# Mutating a minibinder against pyocin activator protein PrtN

The target was pyocin activator protein PrtN from Alteromonadales.

Target sequence: MSNRIKNQVSTTLQSLKEEFNETLFVRLDRISERYLGMKTATAKRRAGECALPFPVSRLNDSQKSPYVVQLTVLADYIDNRFRADYDEWKKAQYAN

Starting binder sequence: HIPYRRPTREEREDIRDDLVVMAHNAMLAGRPMSEALAAYLDRLVEGGKITPETRRALREFLEGLEPGPDALRRLQDFAEAALAA

Computed backbone of the complex, before any changes:
């Protein structure tokens, strides 16, 4: 029986950790365009309105304080988005 | 090394926010904030974004900063003043 070396596929979380140097939180400004498809000003406005698709935090009570996203939350959002898209694609295959 | 050039307000706010978030991550990881930010501060000096005097002031402030709920607000206020000087 041959030994199988599992070539672990990079998870979304692992890829994010590599991009952001293993941090626990990342600035919303650093992920808004690439992962949300919106400009930083729009993402900040939606953060203040609680209108982003995941929770964000301010680090203190100051209005100047940056918004941050926990890396695991961002990874889950990305994965859930893909899962929803996959399910819609799969339904379309069987509807024919 | 890039010669120092006074940063714009937007650049100072960006640096301030980086310092606060990096300090937050350091506290959560149980790392001394001054050690965690040392390389970033060095890159800022090398990139002409802050002076060596500002780096020293920030390092000294971080070394004396106790972790806790007020730490990040105090760092934010200090960094804003130090970057504007």

All structures here were modeled rather than measured, so every effect on binding is a prediction.

## 1. M22H, A29D, L72A

In the starting binder, the first reference, M22 and A29 on helix 1 had no stable contact with the target, while L72 on helix 4 packed against target L59. The predicted verdict was a gain, and this candidate became the reference.

Binder H22 and N25 now hydrogen-bonded to target E22, and binder D29 to target T23. A72 merely grazed target N60, and some packing along helix 1 disappeared. Polar partners for the target's loop may have helped, but no mutation was tested alone.

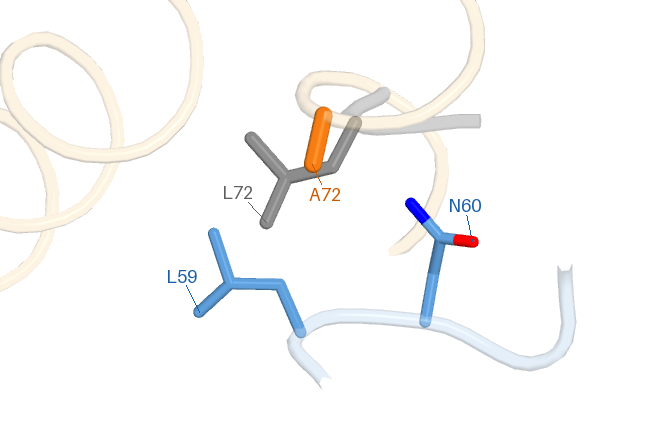
L72A beside target L59 and N60, with the old side chain gray, the new one orange and target residues blue. Each close-up shows one of several predicted models, with close polar atoms joined by dashes; the text goes by what most predictions agree on, which may be fewer bonds.

## 2. P7M, H22M, L28V

The binder's loop residue P7 had no steady partner, H22 bonded to target E22, and L28 lay against target L24 and F25. Predicted affinity was about unchanged, so the reference stayed.

M7 and M22 made no lasting contacts, and V28 reached only target L24. The hydrogen bonds to target E22 and T23 vanished, perhaps offset by renewed packing of binder V21 on target P66 and binder H24 on target F25.

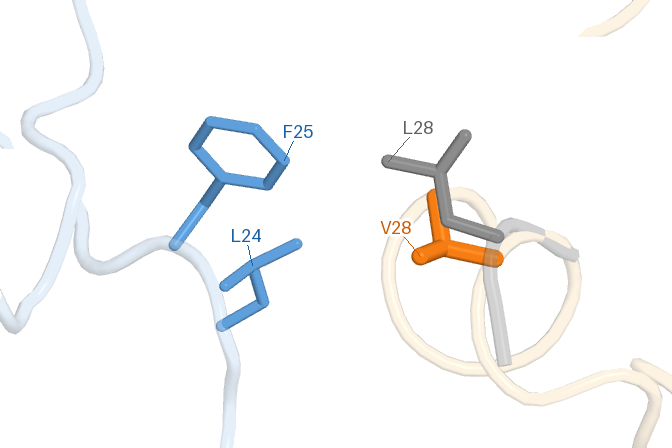
L28V with target L24 and F25.

## 3. D17T, H22R, E80Y

Binder D17 packed against target R27 and P66 and formed a salt bridge with R27. H22 bonded to target E22, and E80 on helix 4 paired with target K64. The computed call was far worse, and the candidate was dropped.

No reliable binding arrangement emerged. Removing two acids that faced basic target residues was a plausible cause, although H22R could have contributed.

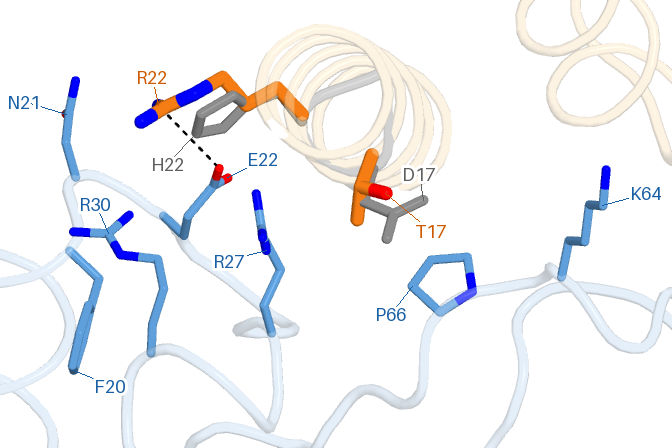
D17T and H22R near target E22, R27 and P66.

## 4. D14N, D29F, R73K

Binder D14 on helix 1 formed salt bridges with target R27 and R30, plus a backbone hydrogen bond to R27. Binder D29 bonded to target T23, and R73 on helix 4 brushed target N60. Next to the reference, this candidate was predicted to bind far worse and was discarded.

Its placement was uncertain. Asparagine lacks the charge for salt bridges, and phenylalanine's side chain cannot replace the bond to T23, so either might have mattered.

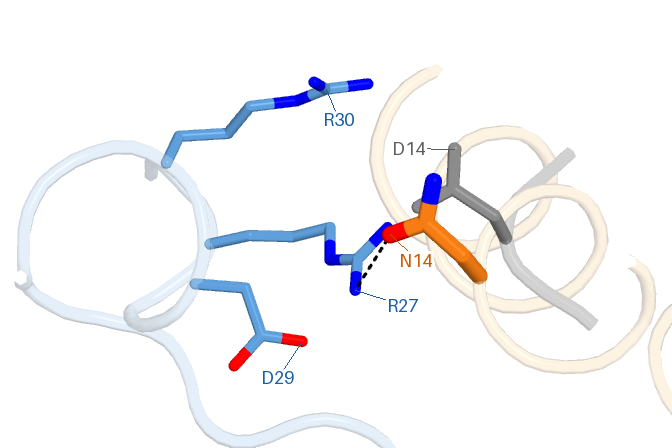
D14N near target R27, D29 and R30.

## 5. D14N, V21F, R73K

Binder D14 paired with the two target arginines, V21 nestled against target R27, L59 and V68, and R73 skimmed target N60. The predicted verdict was a large loss, leaving the reference in place.

The model found no convincing fit. A phenyl ring may have crowded valine's site, but D14N and R73K also appeared in the previous candidate, so the blame could not be assigned.

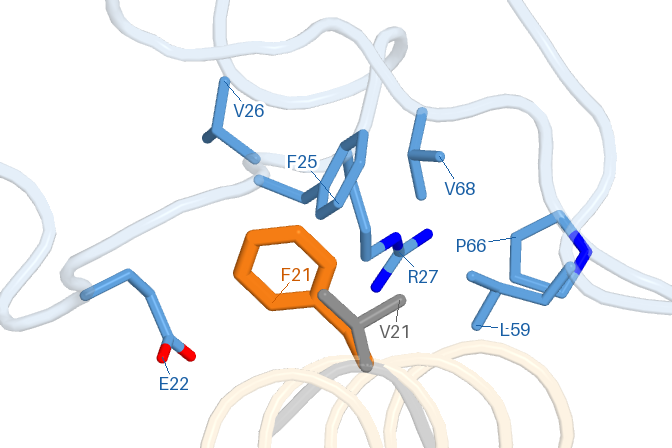
V21F, laid onto the earlier design's pose, among target F25, R27, L59, P66 and V68.

## 6. D18F, R31K, R73H

Binder D18 on helix 1 formed salt bridges with target R27 and R30. The loop residue R31 and helix 4's R73 only grazed target T23 and N60, respectively. Predicted affinity fell sharply, and the mutations were set aside.

No trustworthy complex formed. D18F was the likeliest cause, since it traded the arginines' charged partner for a nonpolar ring.

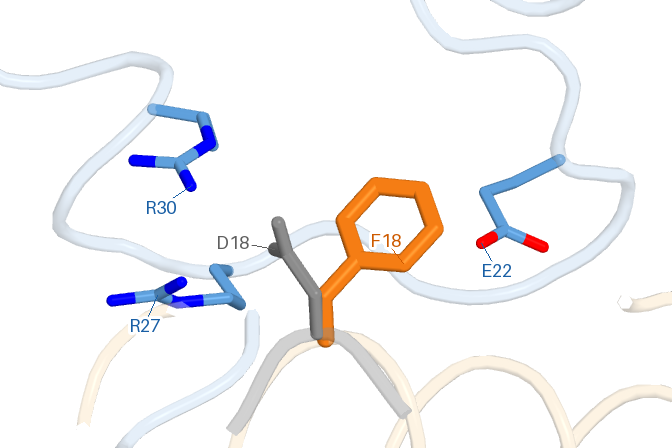
D18F, laid onto the earlier design's pose, near target E22, R27 and R30.

## 7. P7Q, H22M, D29A

Binder P7 had no stable contact, while H22 and D29 hydrogen-bonded to target E22 and T23. The computed call was no real difference, and the reference was kept.

None of the new side chains held a contact, and binder N25 shifted from target E22 to T23. Binder R73 gained a salt bridge with target D61 and packing on S62, possibly compensating. Two of the first candidate's mutations had been reversed at little cost, suggesting that H22 and D29 were dispensable.

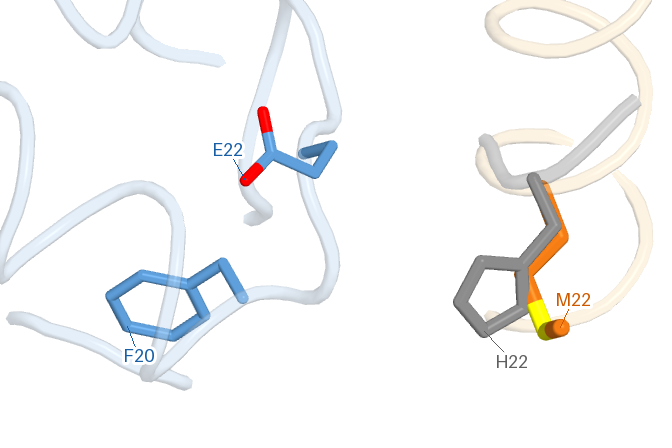
H22M beside target F20 and E22.

## 8. D14R, R73D, E80K

These mutations reversed three binder charges. D14 had paired with target R27 and R30, R73 had brushed target N60, and E80 had paired with target K64. Compared with the reference, the candidate was predicted to bind worse and was not kept.

D73 hydrogen-bonded to target N60, but R14 scarcely reached R27 and K80 had no steady partner. Binder R16 lost its bond to the K64 backbone, and D17 and D18 each lost a salt bridge. Positive charges facing a positive surface probably loosened the interface.

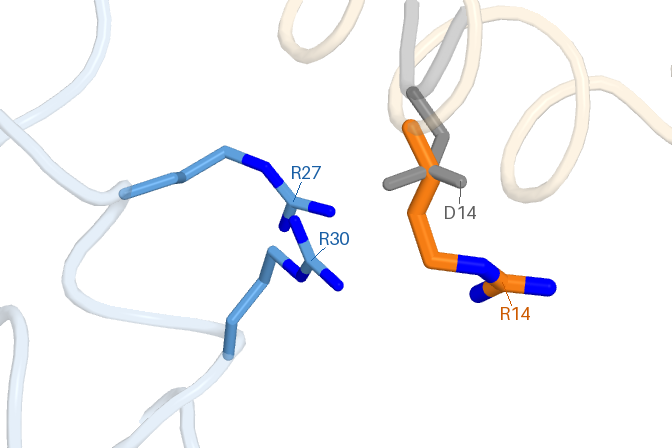
D14R with target R27 and R30.

## 9. V20L, H24D, Q76E

On binder helix 1, V20 lightly touched target L59 and H24 packed against it. Q76 on helix 4 hydrogen-bonded to target S62 and lay against K64. The predicted verdict was a large loss, so the reference stood.

The binder could not be placed with confidence. Putting a charged aspartate against nonpolar L59 may have been costly, though the other mutations remained suspects.

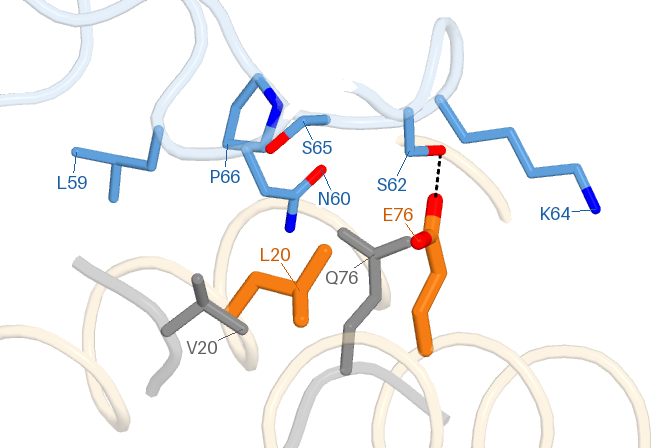
Q76E and V20L near target L59, S62 and K64.

## 10. R16M, V20I, L28V, E80D

Binder R16 on helix 1 bonded to the backbone of target K64, with which E80 formed a salt bridge. V20 grazed target L59, and L28 covered target L24 and F25. Expected affinity was greatly reduced, and nothing was carried forward.

No dependable pose appeared. Since candidate 2 had tolerated L28V, suspicion fell more on the grip around K64: methionine cannot donate arginine's hydrogen bond, and aspartate has less reach than glutamate.

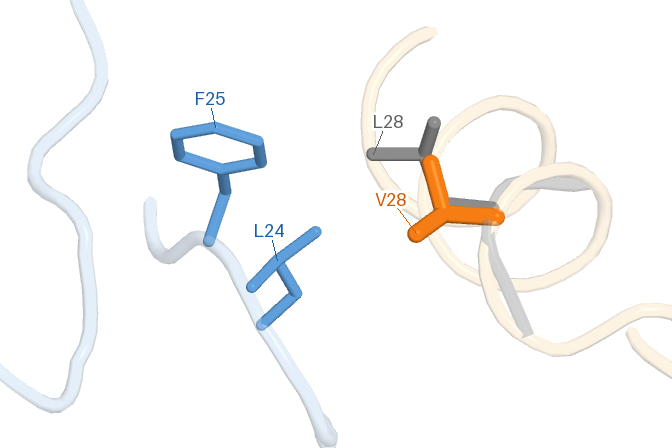
L28V alongside target L24 and F25.

## 11. H24F, N25Q, D29R, Q76S

Binder N25 on helix 1 hydrogen-bonded to target E22 and the backbone of target L24 and F25. H24 packed on target L59, while D29 and Q76 bonded to target T23 and S62. The computed call was far worse, and the candidate was rejected.

Its position was unresolved. Backbone hydrogen bonds demand precise geometry, so glutamine's extra carbon may have spoiled them, but four simultaneous changes left this uncertain.

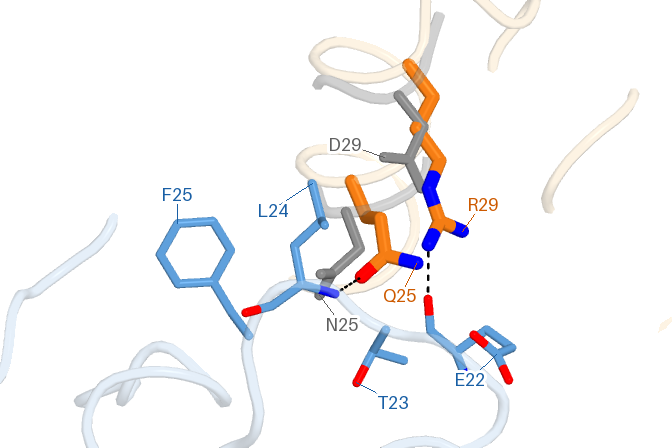
N25Q and D29R along target E22, T23, L24 and F25.

## 12. R16F, D18E, R31K, R73E

Binder R16 held the backbone of target K64, and D18 bridged target R27 and R30. R31 and R73 made glancing contact with target T23 and N60. Next to the reference, the candidate was predicted to bind far worse and was dropped.

No credible arrangement was found. R16F removed a hydrogen-bond donor, and D18E may have misplaced its charge by lengthening the side chain.

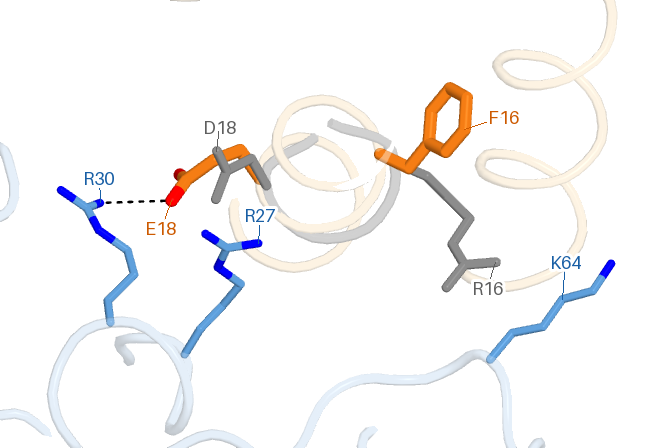
D18E and R16F near target R27, R30 and K64.

## 13. D14I, D17E, V21K, R31Y

Binder D14 and D17 both paired with target R27, and D14 also with R30. V21 packed against target R27, L59 and V68, while R31 skimmed target T23. The predicted verdict was a large loss, and the reference remained.

The modeled placement was unreliable. D14I removed an acid and V21K put a positive charge into a largely nonpolar site beside R27, both plausibly unfavorable.

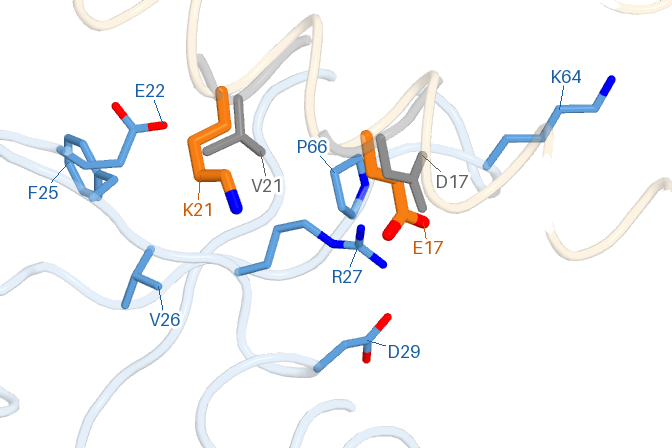
V21K and D17E, laid onto the earlier design's pose, near target F25, R27 and P66.

## 14. D17N, D18N, L28F, A72M

Binder D17 and D18 formed salt bridges with target R27, and D18 also with R30. L28 packed on target L24 and F25, and A72 grazed target N60. Predicted affinity was reduced, so the candidate was not adopted.

N17 kept its packing and N18 hydrogen-bonded to R27, but their salt bridges were gone. F28 contacted only target L24, M72 brushed target L59 and N60, and binder N25 lost its bond to the L24 backbone. The amides apparently preserved shape without replacing charge, though the bulkier substitutions may also have hurt.

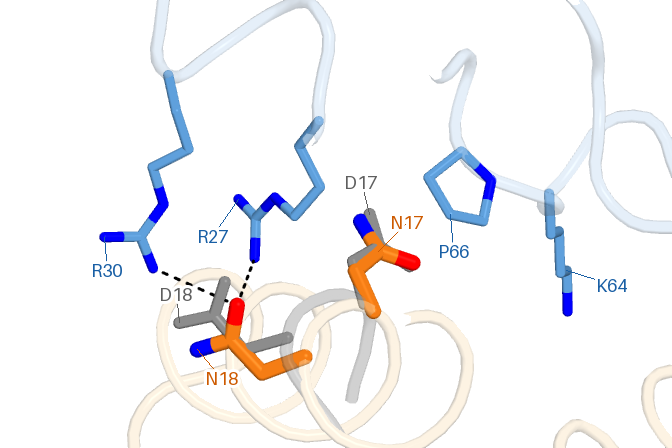
D17N and D18N with target R27, R30 and P66.

## 15. R16Q, D29A, E80L

Binder R16 and E80 held target K64 by its backbone and side chain, respectively, and binder D29 bonded to target T23. The computed call was far worse, and the reference was retained.

None of the replacements kept a stable contact. Binder Q76 gained bonds to target N60 and the K64 backbone, but D14 and D18 lost target R30, and N25 lost a backbone bond. Because candidate 7 had tolerated D29A, the mutations around K64 were the likelier cause.

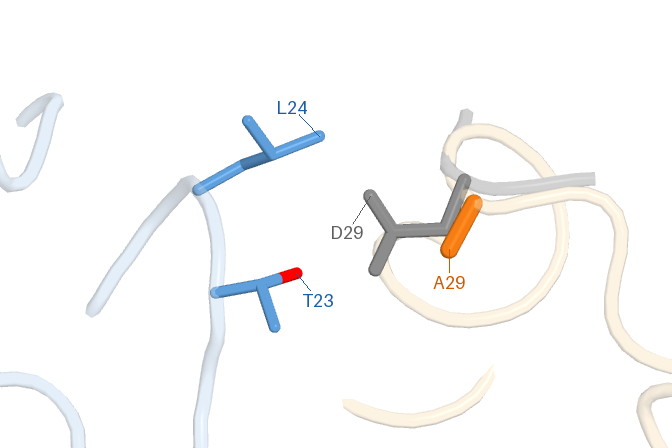
D29A beside target T23 and L24.

## 16. D17I, D18I, D29G, A72N

Binder D17 and D18 were salt-bridged to target R27, D29 bonded to target T23, and A72 skimmed target N60. Against the reference, this candidate was predicted to bind far worse and was discarded.

It adopted no clear binding mode. Isoleucines could not balance the target's arginines, and glycine may have destabilized the helix.

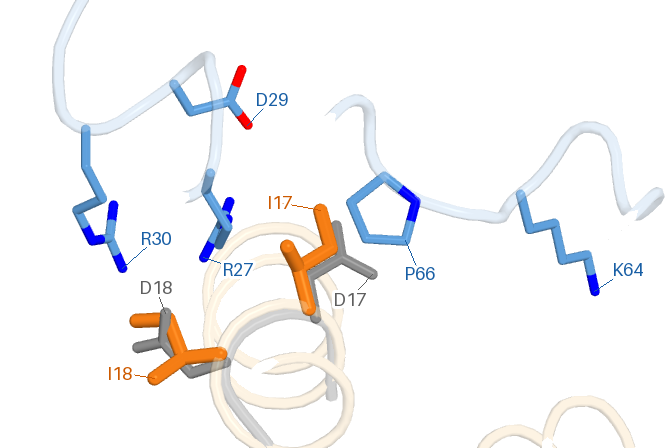
D17I and D18I, laid onto the earlier design's pose, near target R27, R30 and P66.

## 17. H24Y, K49R, E53R, R73E

Binder H24 packed against target L59, and R73 brushed target N60. K49 in a loop and E53 on helix 3 had no steady contacts. The predicted verdict was a gain, making this candidate the reference.

Y24 spanned target F25 and L59, E73 packed on target N60, and R49 and R53 remained without partners. The larger ring probably covered the nonpolar patch better, although its effect was not isolated. Candidate 11 had also carried an aromatic there, so a ring alone guaranteed nothing.

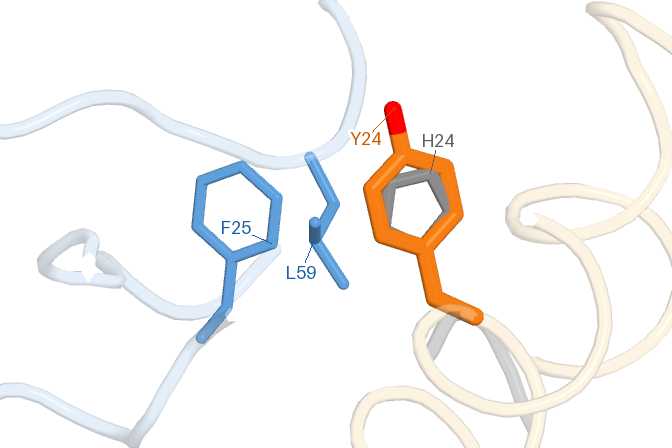
H24Y with target F25 and L59.

## 18. Y40M, P52E, R56E

Binder Y40 on helix 2, and P52 and R56 on helix 3, had no stable contact with the target. Predicted affinity improved, and the candidate became the reference.

The replacements made no steady contacts either, so direct interactions did not explain the result. Added negative charge might have suited the basic site, or the fold might have shifted subtly.

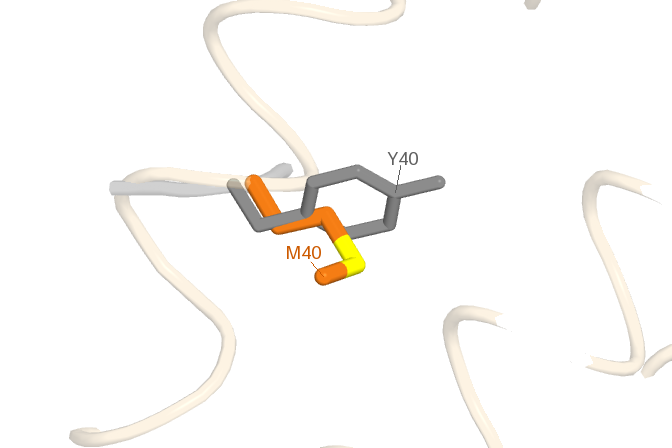
Y40M, with no target residue close enough to be drawn.

## The final design and what the target favored

Candidate 18 was the best overall, predicted to bind far better than the starting design through a confidently modeled interface. It carried M22H, H24Y, A29D, Y40M, K49R, P52E, E53R, R56E, L72A and R73E.

Final binder sequence: HIPYRRPTREEREDIRDDLVVHAYNAMLDGRPMSEALAAMLDRLVEGGRITERTREALREFLEGLEPGPDAAERLQDFAEAALAA

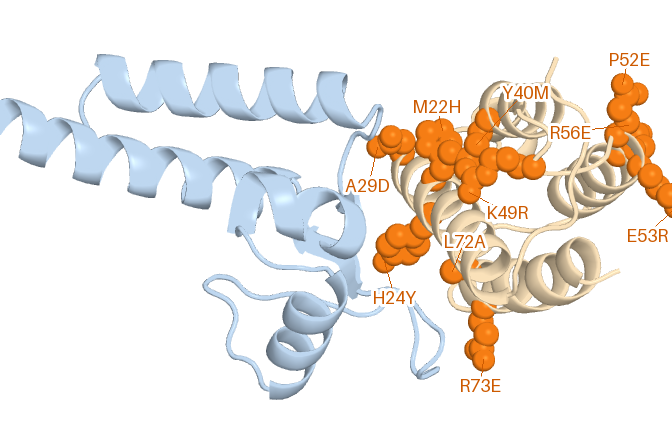
The final complex, with the target pale blue, the binder pale orange and side chains that differ from the start as orange spheres.

Mutations always came in groups, so the preferences at individual positions were inferences. The predictions favored aspartates at binder positions 14, 17 and 18, facing target R27 and R30, although D17 finished with packing contacts and no salt bridge. They also favored holding target K64 with binder R16 and E80, while Q76 bonded to nearby target S62.

The nonpolar surface of target L24, F25, L59 and V68 suited compact valines at binder positions 20 and 21, tyrosine at 24, and leucine or valine at 28. Binder N25 supplied a short amide for the target's backbone. The bonds from binder H22 and D29 appeared optional, and a small residue sufficed at 72.

The predictions argued against neutralizing or reversing the acids that faced the target's basic residues, removing R16, lengthening N25, putting bulk or charge at position 21, or placing an acid at 24 against target L59.